Shaping a nanobody against a spirochaete HPt domain

A helical glutamate sits near the middle of this site, with hydrophobic side chains to one side and an arginine and a glutamine to the other. It belongs to an HPt domain-containing protein from unclassified Spirochaetota, and the binder was a nanobody. Structures were modelled, and every gain, loss or tie in binding was computed rather than measured.

Target: MKIEDYINRKALRERLEGDFNLFKELAQLFISDSPKLVSAVENAIGSKNSEKIGKTAHTIKGAIANFSAEKAYNAALDLEKIGKNSEFDKMERAFQSLQLEIENMREALKLLIEENNL

Starting nanobody: QVQLVESGGGLVQAGGSLRLSCAASGSTSIPNTMGWYRQAPGKERELVAAIFPRGVTYYADSVKGRFTISRDNAKNTVYLQMNSLKPEDTAVYYCNFSYIRYGSSRATLYDYWGKGTPVTVSS

Computed backbone of the complex, before any changes:
Amino acid sequence: MKIEDYINRKALRERLEGDFNLFKELAQLFISDSPKLVSAVENAIGSKNSEKIGKTAHTIKGAIANFSAEKAYNAALDLEKIGKNSEFDKMERAFQSLQLEIENMREALKLLIEENNL
Amino acid sequence: QVQLVESGGGLVQAGGSLRLSCAASGSTSIPNTMGWYRQAPGKERELVAAIFPRGVTYYADSVKGRFTISRDNAKNTVYLQMNSLKPEDTAVYYCNFSYIRYGSSRATLYDYWGKGTPVTVSS
């Protein structure tokens, strides 16, 4: 995997002022919590509740924002907009895009942790 | 290579029922999502029903309460039970299986589509 395809390492380093310990703590939390955040989005879609879809998508978007992960961030933003606009016919594809980008982001974060620096 | 084969379509009177089946061959993996789409002549393909990874189901408003999507993971098969059929349900019905696969460099989404099974609902 090329980490730069999923995380802007330069922007991440600038955002965290090169603090690898802070990065590791945030990344480990995201890796552990992201399955639950994705499940919450799926449950909101099943309820066809526009407000809940928007809120759960917004929550995972906020968690992604810490890591300069543009592809994952944009997937969450798109799903948030689709939810707010009640575009239910687009939910399946938007959800799959989010899920894919989260999986790749998680793998990129694990590799960055293993490098033991930013 | 995954191949999808639909069956169960045909001609039925309004108010009748049909059960569509879609079986996947060429993979033993459970798909990430399974769905049914339909396309009427001169119209765009539309999502009818889907099963999400944790088992959450979605139905288009036009079929909610009349159609039921289900799966049999052991057979790699998805079903669409269509009750109280209306002439407006006339279309070619397509199944869709999507997979997230982890390659050497990244996870990738693969879409597979059946060839379609025609459904005609006469008044």

Numbering runs sequentially along each chain, not by an antibody scheme. The glutamate, target E92, began hydrogen-bonded to nanobody T33 and Y37. CDR2 lay over target E42, I45 and F95, while CDR3 followed the helix from R93 to N104. Each trial made replacements in the best design so far.

The first trial made Y58L in CDR2, and the variant was predicted to bind better than the starting design. The tyrosine had rested on target K48 and F88; leucine kept K48 and reached I45 and M91, while nanobody A50 settled against target E92. A compact aliphatic side chain apparently suited this hydrophobic patch. L58 was carried forward.

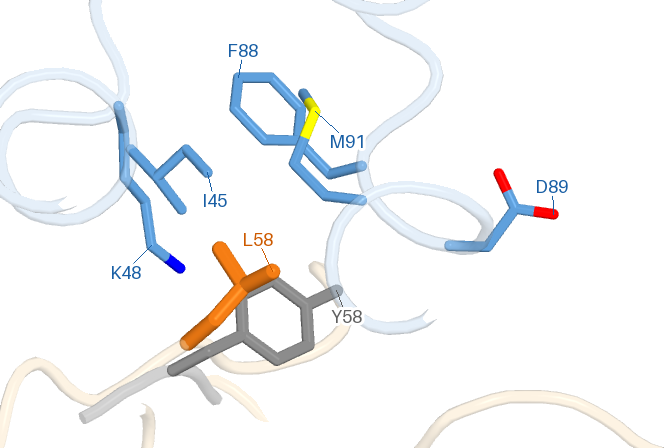
Y58L beside target I45, K48, F88, D89 and M91, with the old side chain gray, the new one orange and target residues blue. Each close-up shows one of several predicted models, with close polar atoms joined by dashes; the text follows the consensus of the predictions, so the two can differ.

After S98I+Y102R+D111E in CDR3, predicted affinity stood above that of the best design so far. Isoleucine traded serine's hydrogen bond to target Q96 for packing across E92, R93 and Q96. Arginine lay on target E103, as tyrosine had, and added a salt bridge, while glutamate preserved the bridge to target R93. Both added packing and charge pairing could have helped, but their shares could not be separated. All three were kept.

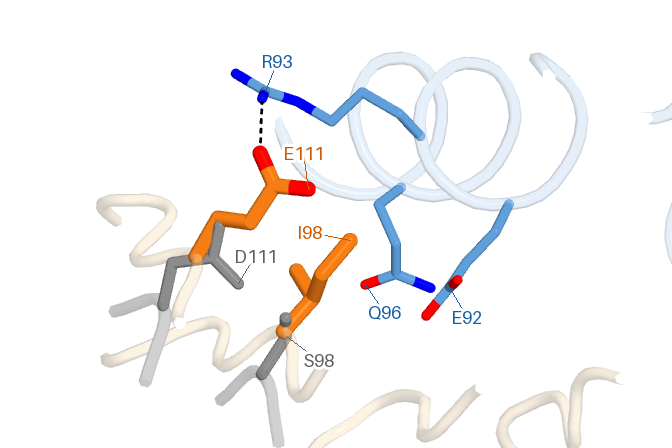
S98I and D111E with target E92, R93 and Q96.

In silico, Y59R+N96G+I98A lowered affinity sharply. Position 59 still bonded to target K48 through the backbone, and glycine gave up only a marginal contact with target E92. Alanine, however, retained just Q96 of the target residues isoleucine had covered. I suspect that lost packing, although the trial did not isolate it.

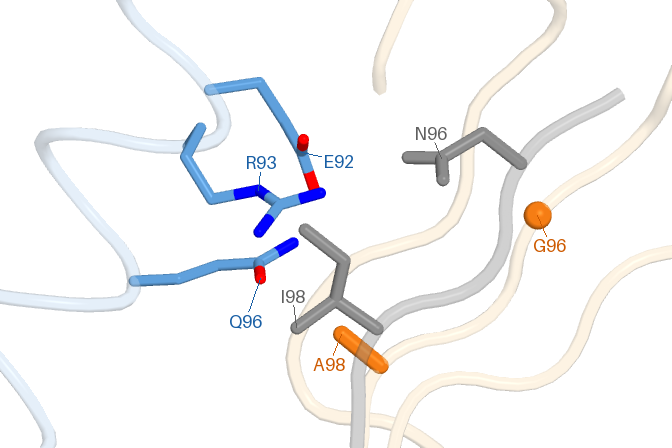
I98A and N96G with target E92, R93 and Q96.

With R106T in CDR3, my guess from the models was that binding stayed about the same. Arginine had leaned on target Y6, whereas threonine only grazed M1, Y6 and N104. Nanobody S105 gained a hydrogen bond to the target M1 backbone, perhaps in compensation. R106 stayed.

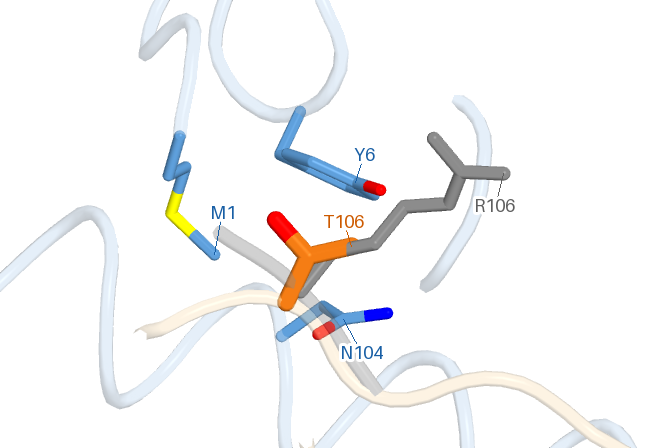
R106T near target M1, Y6 and N104.

Between V56M+L58I+S105T and the best design so far, the predicted better binder was the existing design. Methionine extended from target E42 to N43 and G46, and position 105 remained peripheral. Leucine 58, by now touching target I45, K48, F88 and M91, gave way to an isoleucine that held only I45. Branching nearer the backbone may have fitted poorly, though the other replacements could have contributed.

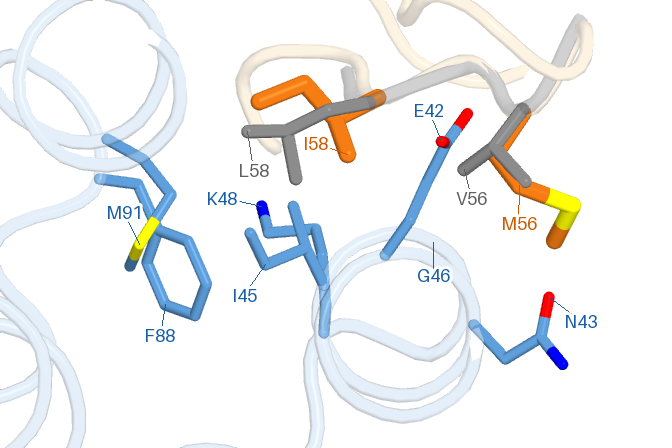
L58I and V56M with target E42, N43, I45, G46, K48, F88 and M91.

Following A107E in CDR3, computed affinity fell below that of the best design so far. The backbone hydrogen bond to target N104 survived, but packing shifted from E103 to N104, and nanobody R102 lost its salt bridge to target E103. The longer side chain seemed unable to sit where alanine had.

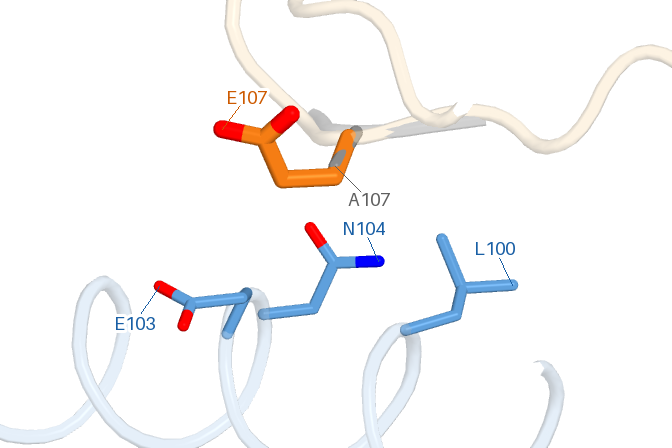
A107E with target L100, E103 and N104.

In the calculations, P53K+G55K+T108W weakened binding. Proline had packed on target F95, but its successor merely brushed E42, and neither K55 nor W108 found a firm hold. New polar contacts elsewhere, including a salt bridge from nanobody R54 to target E42, did not make up the difference. Losing the contact with F95 was one plausible cause.

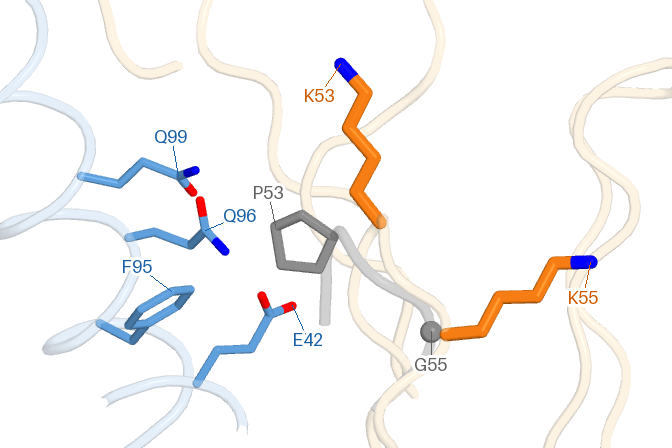
P53K and G55K with target E42, F95, Q96 and Q99.

For L109R in CDR3, I expected much weaker binding from the models. Leucine had packed against target R93, Q96 and L100. Arginine gained a hydrogen bond to target S97 but surrendered that packing and brought its positive charge close to R93, probably a double penalty.

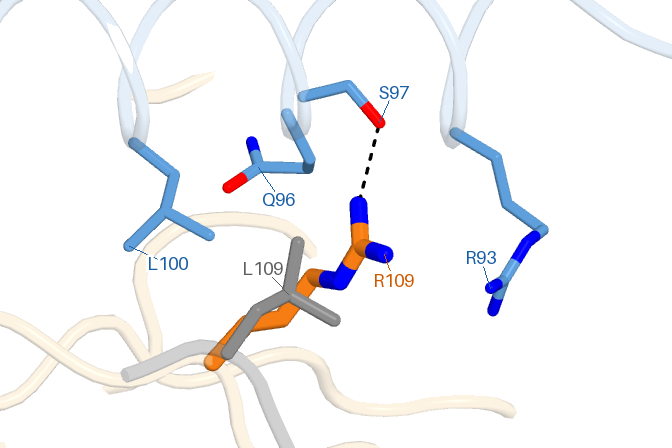
L109R with target R93, Q96, S97 and L100.

Set against L58V, the best design so far was the better predicted binder by a wide margin. Valine scarcely reached target I45 and K48 and missed F88 and M91 altogether. This single replacement supported the idea that the patch needed leucine's reach and shape, beyond simple hydrophobicity.

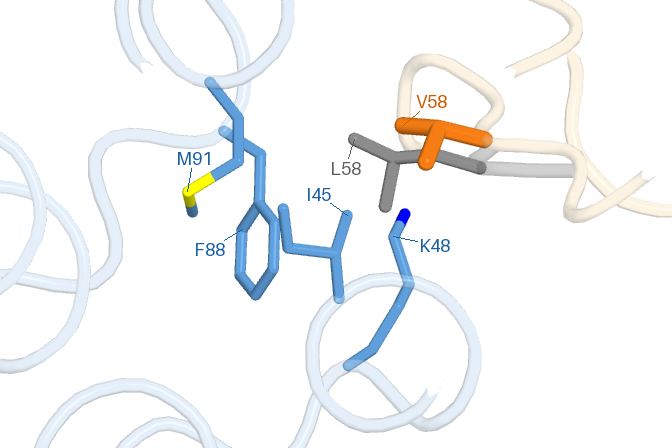
L58V with target I45, K48, F88 and M91.

Modelled affinity after G35K in CDR1 stood far below that of the best design so far. Glycine had hardly met target E92, and lysine formed a salt bridge with it, but also approached the like-charged R93. Nanobody N32 lost its contacts with target Q96 and Q99. Crowding and repulsion presumably outweighed the ion pair.

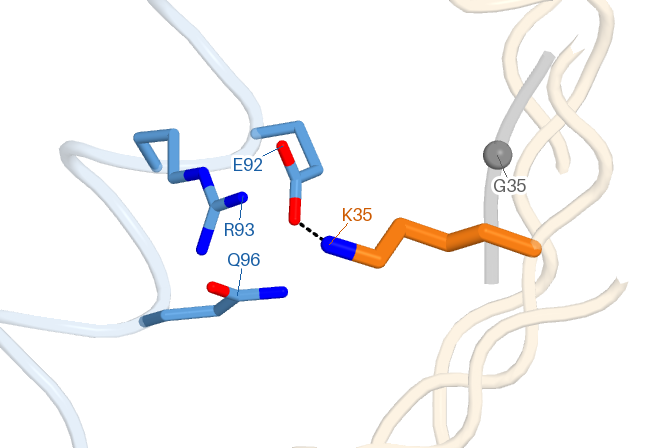
G35K with target E92, R93 and Q96.

In silico, N32P+F52L+T108I cut affinity severely. Proline could not reproduce asparagine's hydrogen bonds to target Q96 and Q99. Leucine kept target E42 and F95 but lost the phenylalanine's contacts with I45, M91 and E92, while position 108 stayed marginal. Nanobody T33 also lost its bond to target E92. Either the CDR1 or the CDR2 replacement could have accounted for much of the loss.

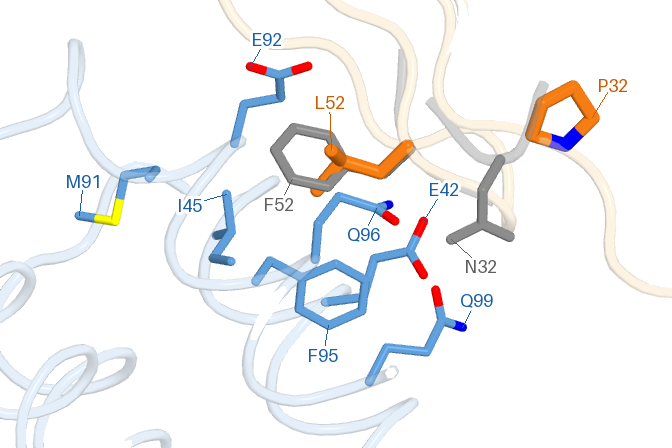
F52L and N32P with target E42, I45, M91, E92, F95, Q96 and Q99.

For A107Q, the models led me to expect weaker binding. Like glutamate before it, glutamine kept the backbone bond to target N104 and moved its packing from E103 to N104. Since this side chain was neutral and the R102 salt bridge survived, size looked a likelier shared problem than charge.

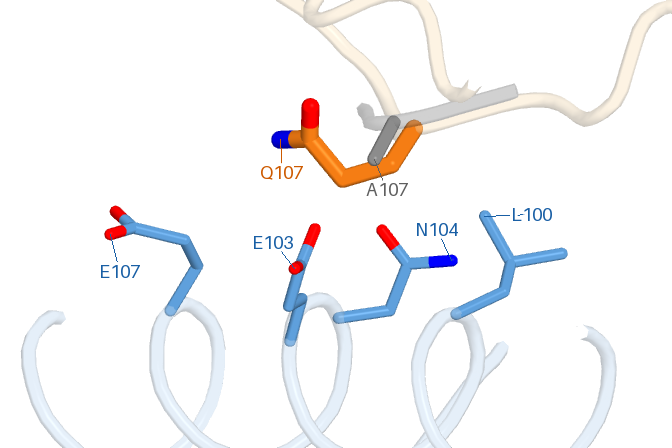
A107Q with target L100, E103, N104 and the target's own E107.

Of the G35I variant and the best design so far, the latter was predicted to bind better. Isoleucine packed on target E92, yet nanobody N32 again came away from target Q96 and Q99. Even an uncharged side chain was unwelcome, suggesting that there was little room here.

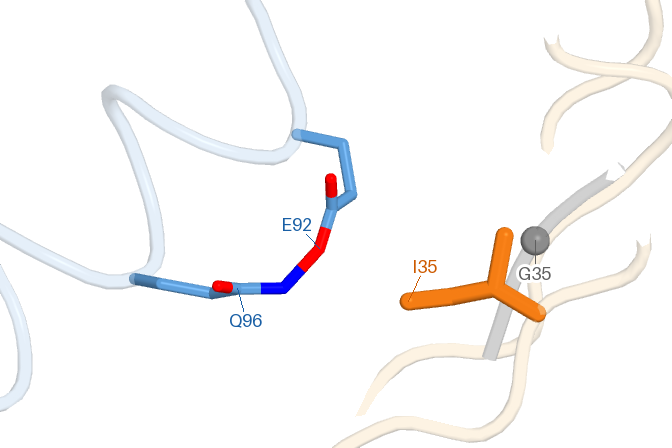
G35I with target E92 and Q96.

After M34N+G35W+Y59E, predicted affinity dropped well below that of the best design so far. Tryptophan pressed on target E92, R93 and Q96, and nanobody N32 detached once more. Position 34 lost a faint contact with target E92, and position 59 kept its backbone bond to K48. The result fitted crowding at 35, although replacing a methionine that normally faces the nanobody core might also have mattered.

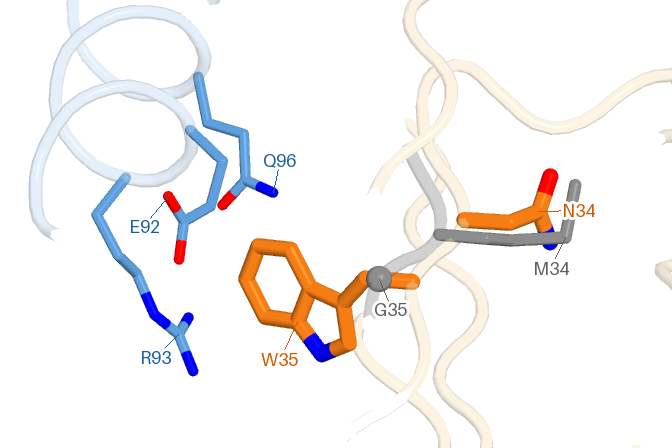
G35W and M34N with target E92, R93 and Q96.

By computation, F52W in CDR2 lowered affinity. Tryptophan retained target E42, I45, E92 and F95 but lost M91, and nanobody N32 let go of target Q96 and Q99. Despite new polar contacts from nanobody Y37 and R54, the larger ring appeared to fit less well than phenylalanine.

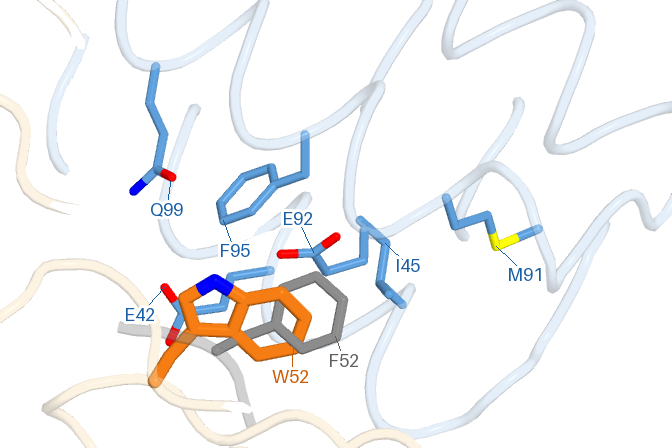
F52W with target E42, I45, M91, E92, F95 and Q99.

With T33S in CDR1, my reading of the models was that binding strengthened. Serine preserved threonine's packing on target E92 and Q96 and its hydrogen bond to E92, and added one to Q96. Dropping the methyl group may have let the hydroxyl serve both. Nanobody N32 lost its contacts here too, so that loss alone was unlikely to explain the earlier setbacks. S33 was carried forward.

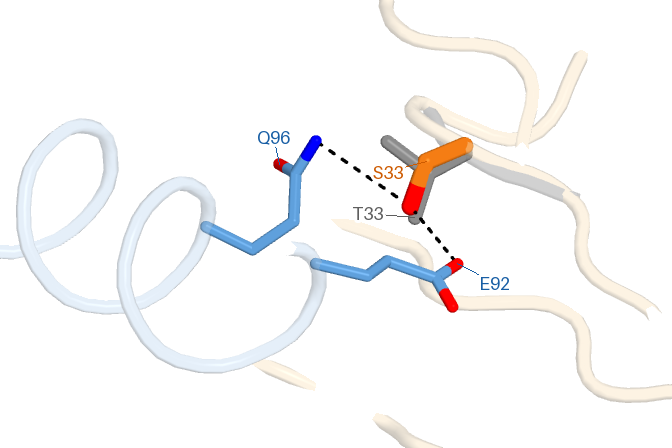
T33S with target E92 and Q96.

Between R54I+V56Y+S105Y and the best design so far, the variant was predicted to be much the poorer binder. Arginine had packed on target S39 and E42 and bonded to E42 and N43; isoleucine kept only the E42 packing. Y56 moved from target E42 to G46, Y105 rested on M1, and nanobody S33 lost Q96 on the target. Stripping polar contacts from this edge may have hurt, though no replacement was isolated.

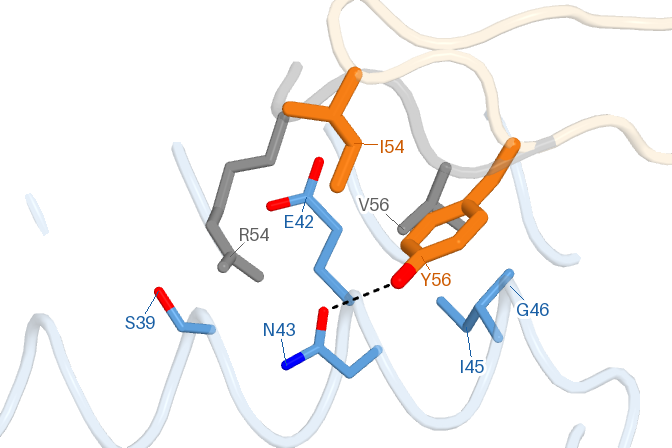
V56Y and R54I with target S39, E42, N43, I45 and G46.

Predicted affinity after R102K stood roughly level with that of the best design so far. Lysine reproduced both the packing and the salt bridge with target E103, so either long, positive side chain seemed adequate. R102 stayed.

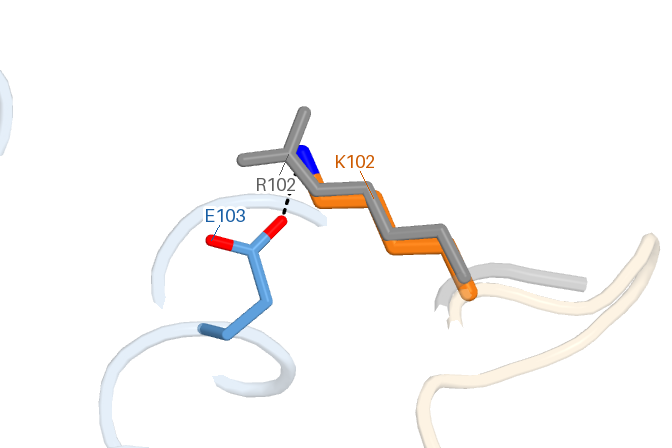
R102K with target E103.

The overall best design carried T33S+Y58L+S98I+Y102R+D111E. It was predicted to bind far better than the starting nanobody, with a confidently modelled interface.

Final nanobody: QVQLVESGGGLVQAGGSLRLSCAASGSTSIPNSMGWYRQAPGKERELVAAIFPRGVTLYADSVKGRFTISRDNAKNTVYLQMNSLKPEDTAVYYCNFIYIRRGSSRATLYEYWGKGTPVTVSS

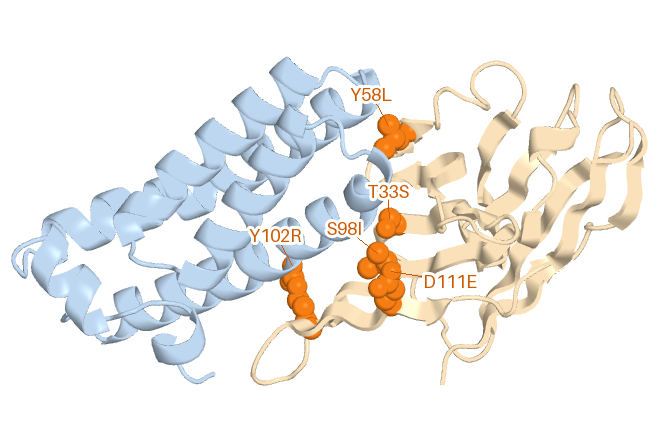
The final complex, with the target pale blue, the nanobody pale orange and side chains that differ from the start as orange spheres.

For this target, the predictions favored closely fitted hydrophobic side chains: nanobody L58 against target I45, K48, F88 and M91, F52 beside I45, M91 and F95, and L109 across R93, Q96 and L100. At the centre they favored a small hydroxyl, nanobody S33, bonding to target E92 and Q96. Support for nanobody P53, R54 and I98, and for an acid at 111 facing target R93, came only from combined replacements. Arginine or lysine served at 102 opposite target E103, and 106 tolerated threonine. The models argued against replacing glycine 35, lengthening alanine 107, shortening 58, enlarging the ring at 52, or placing positive charge near target R93.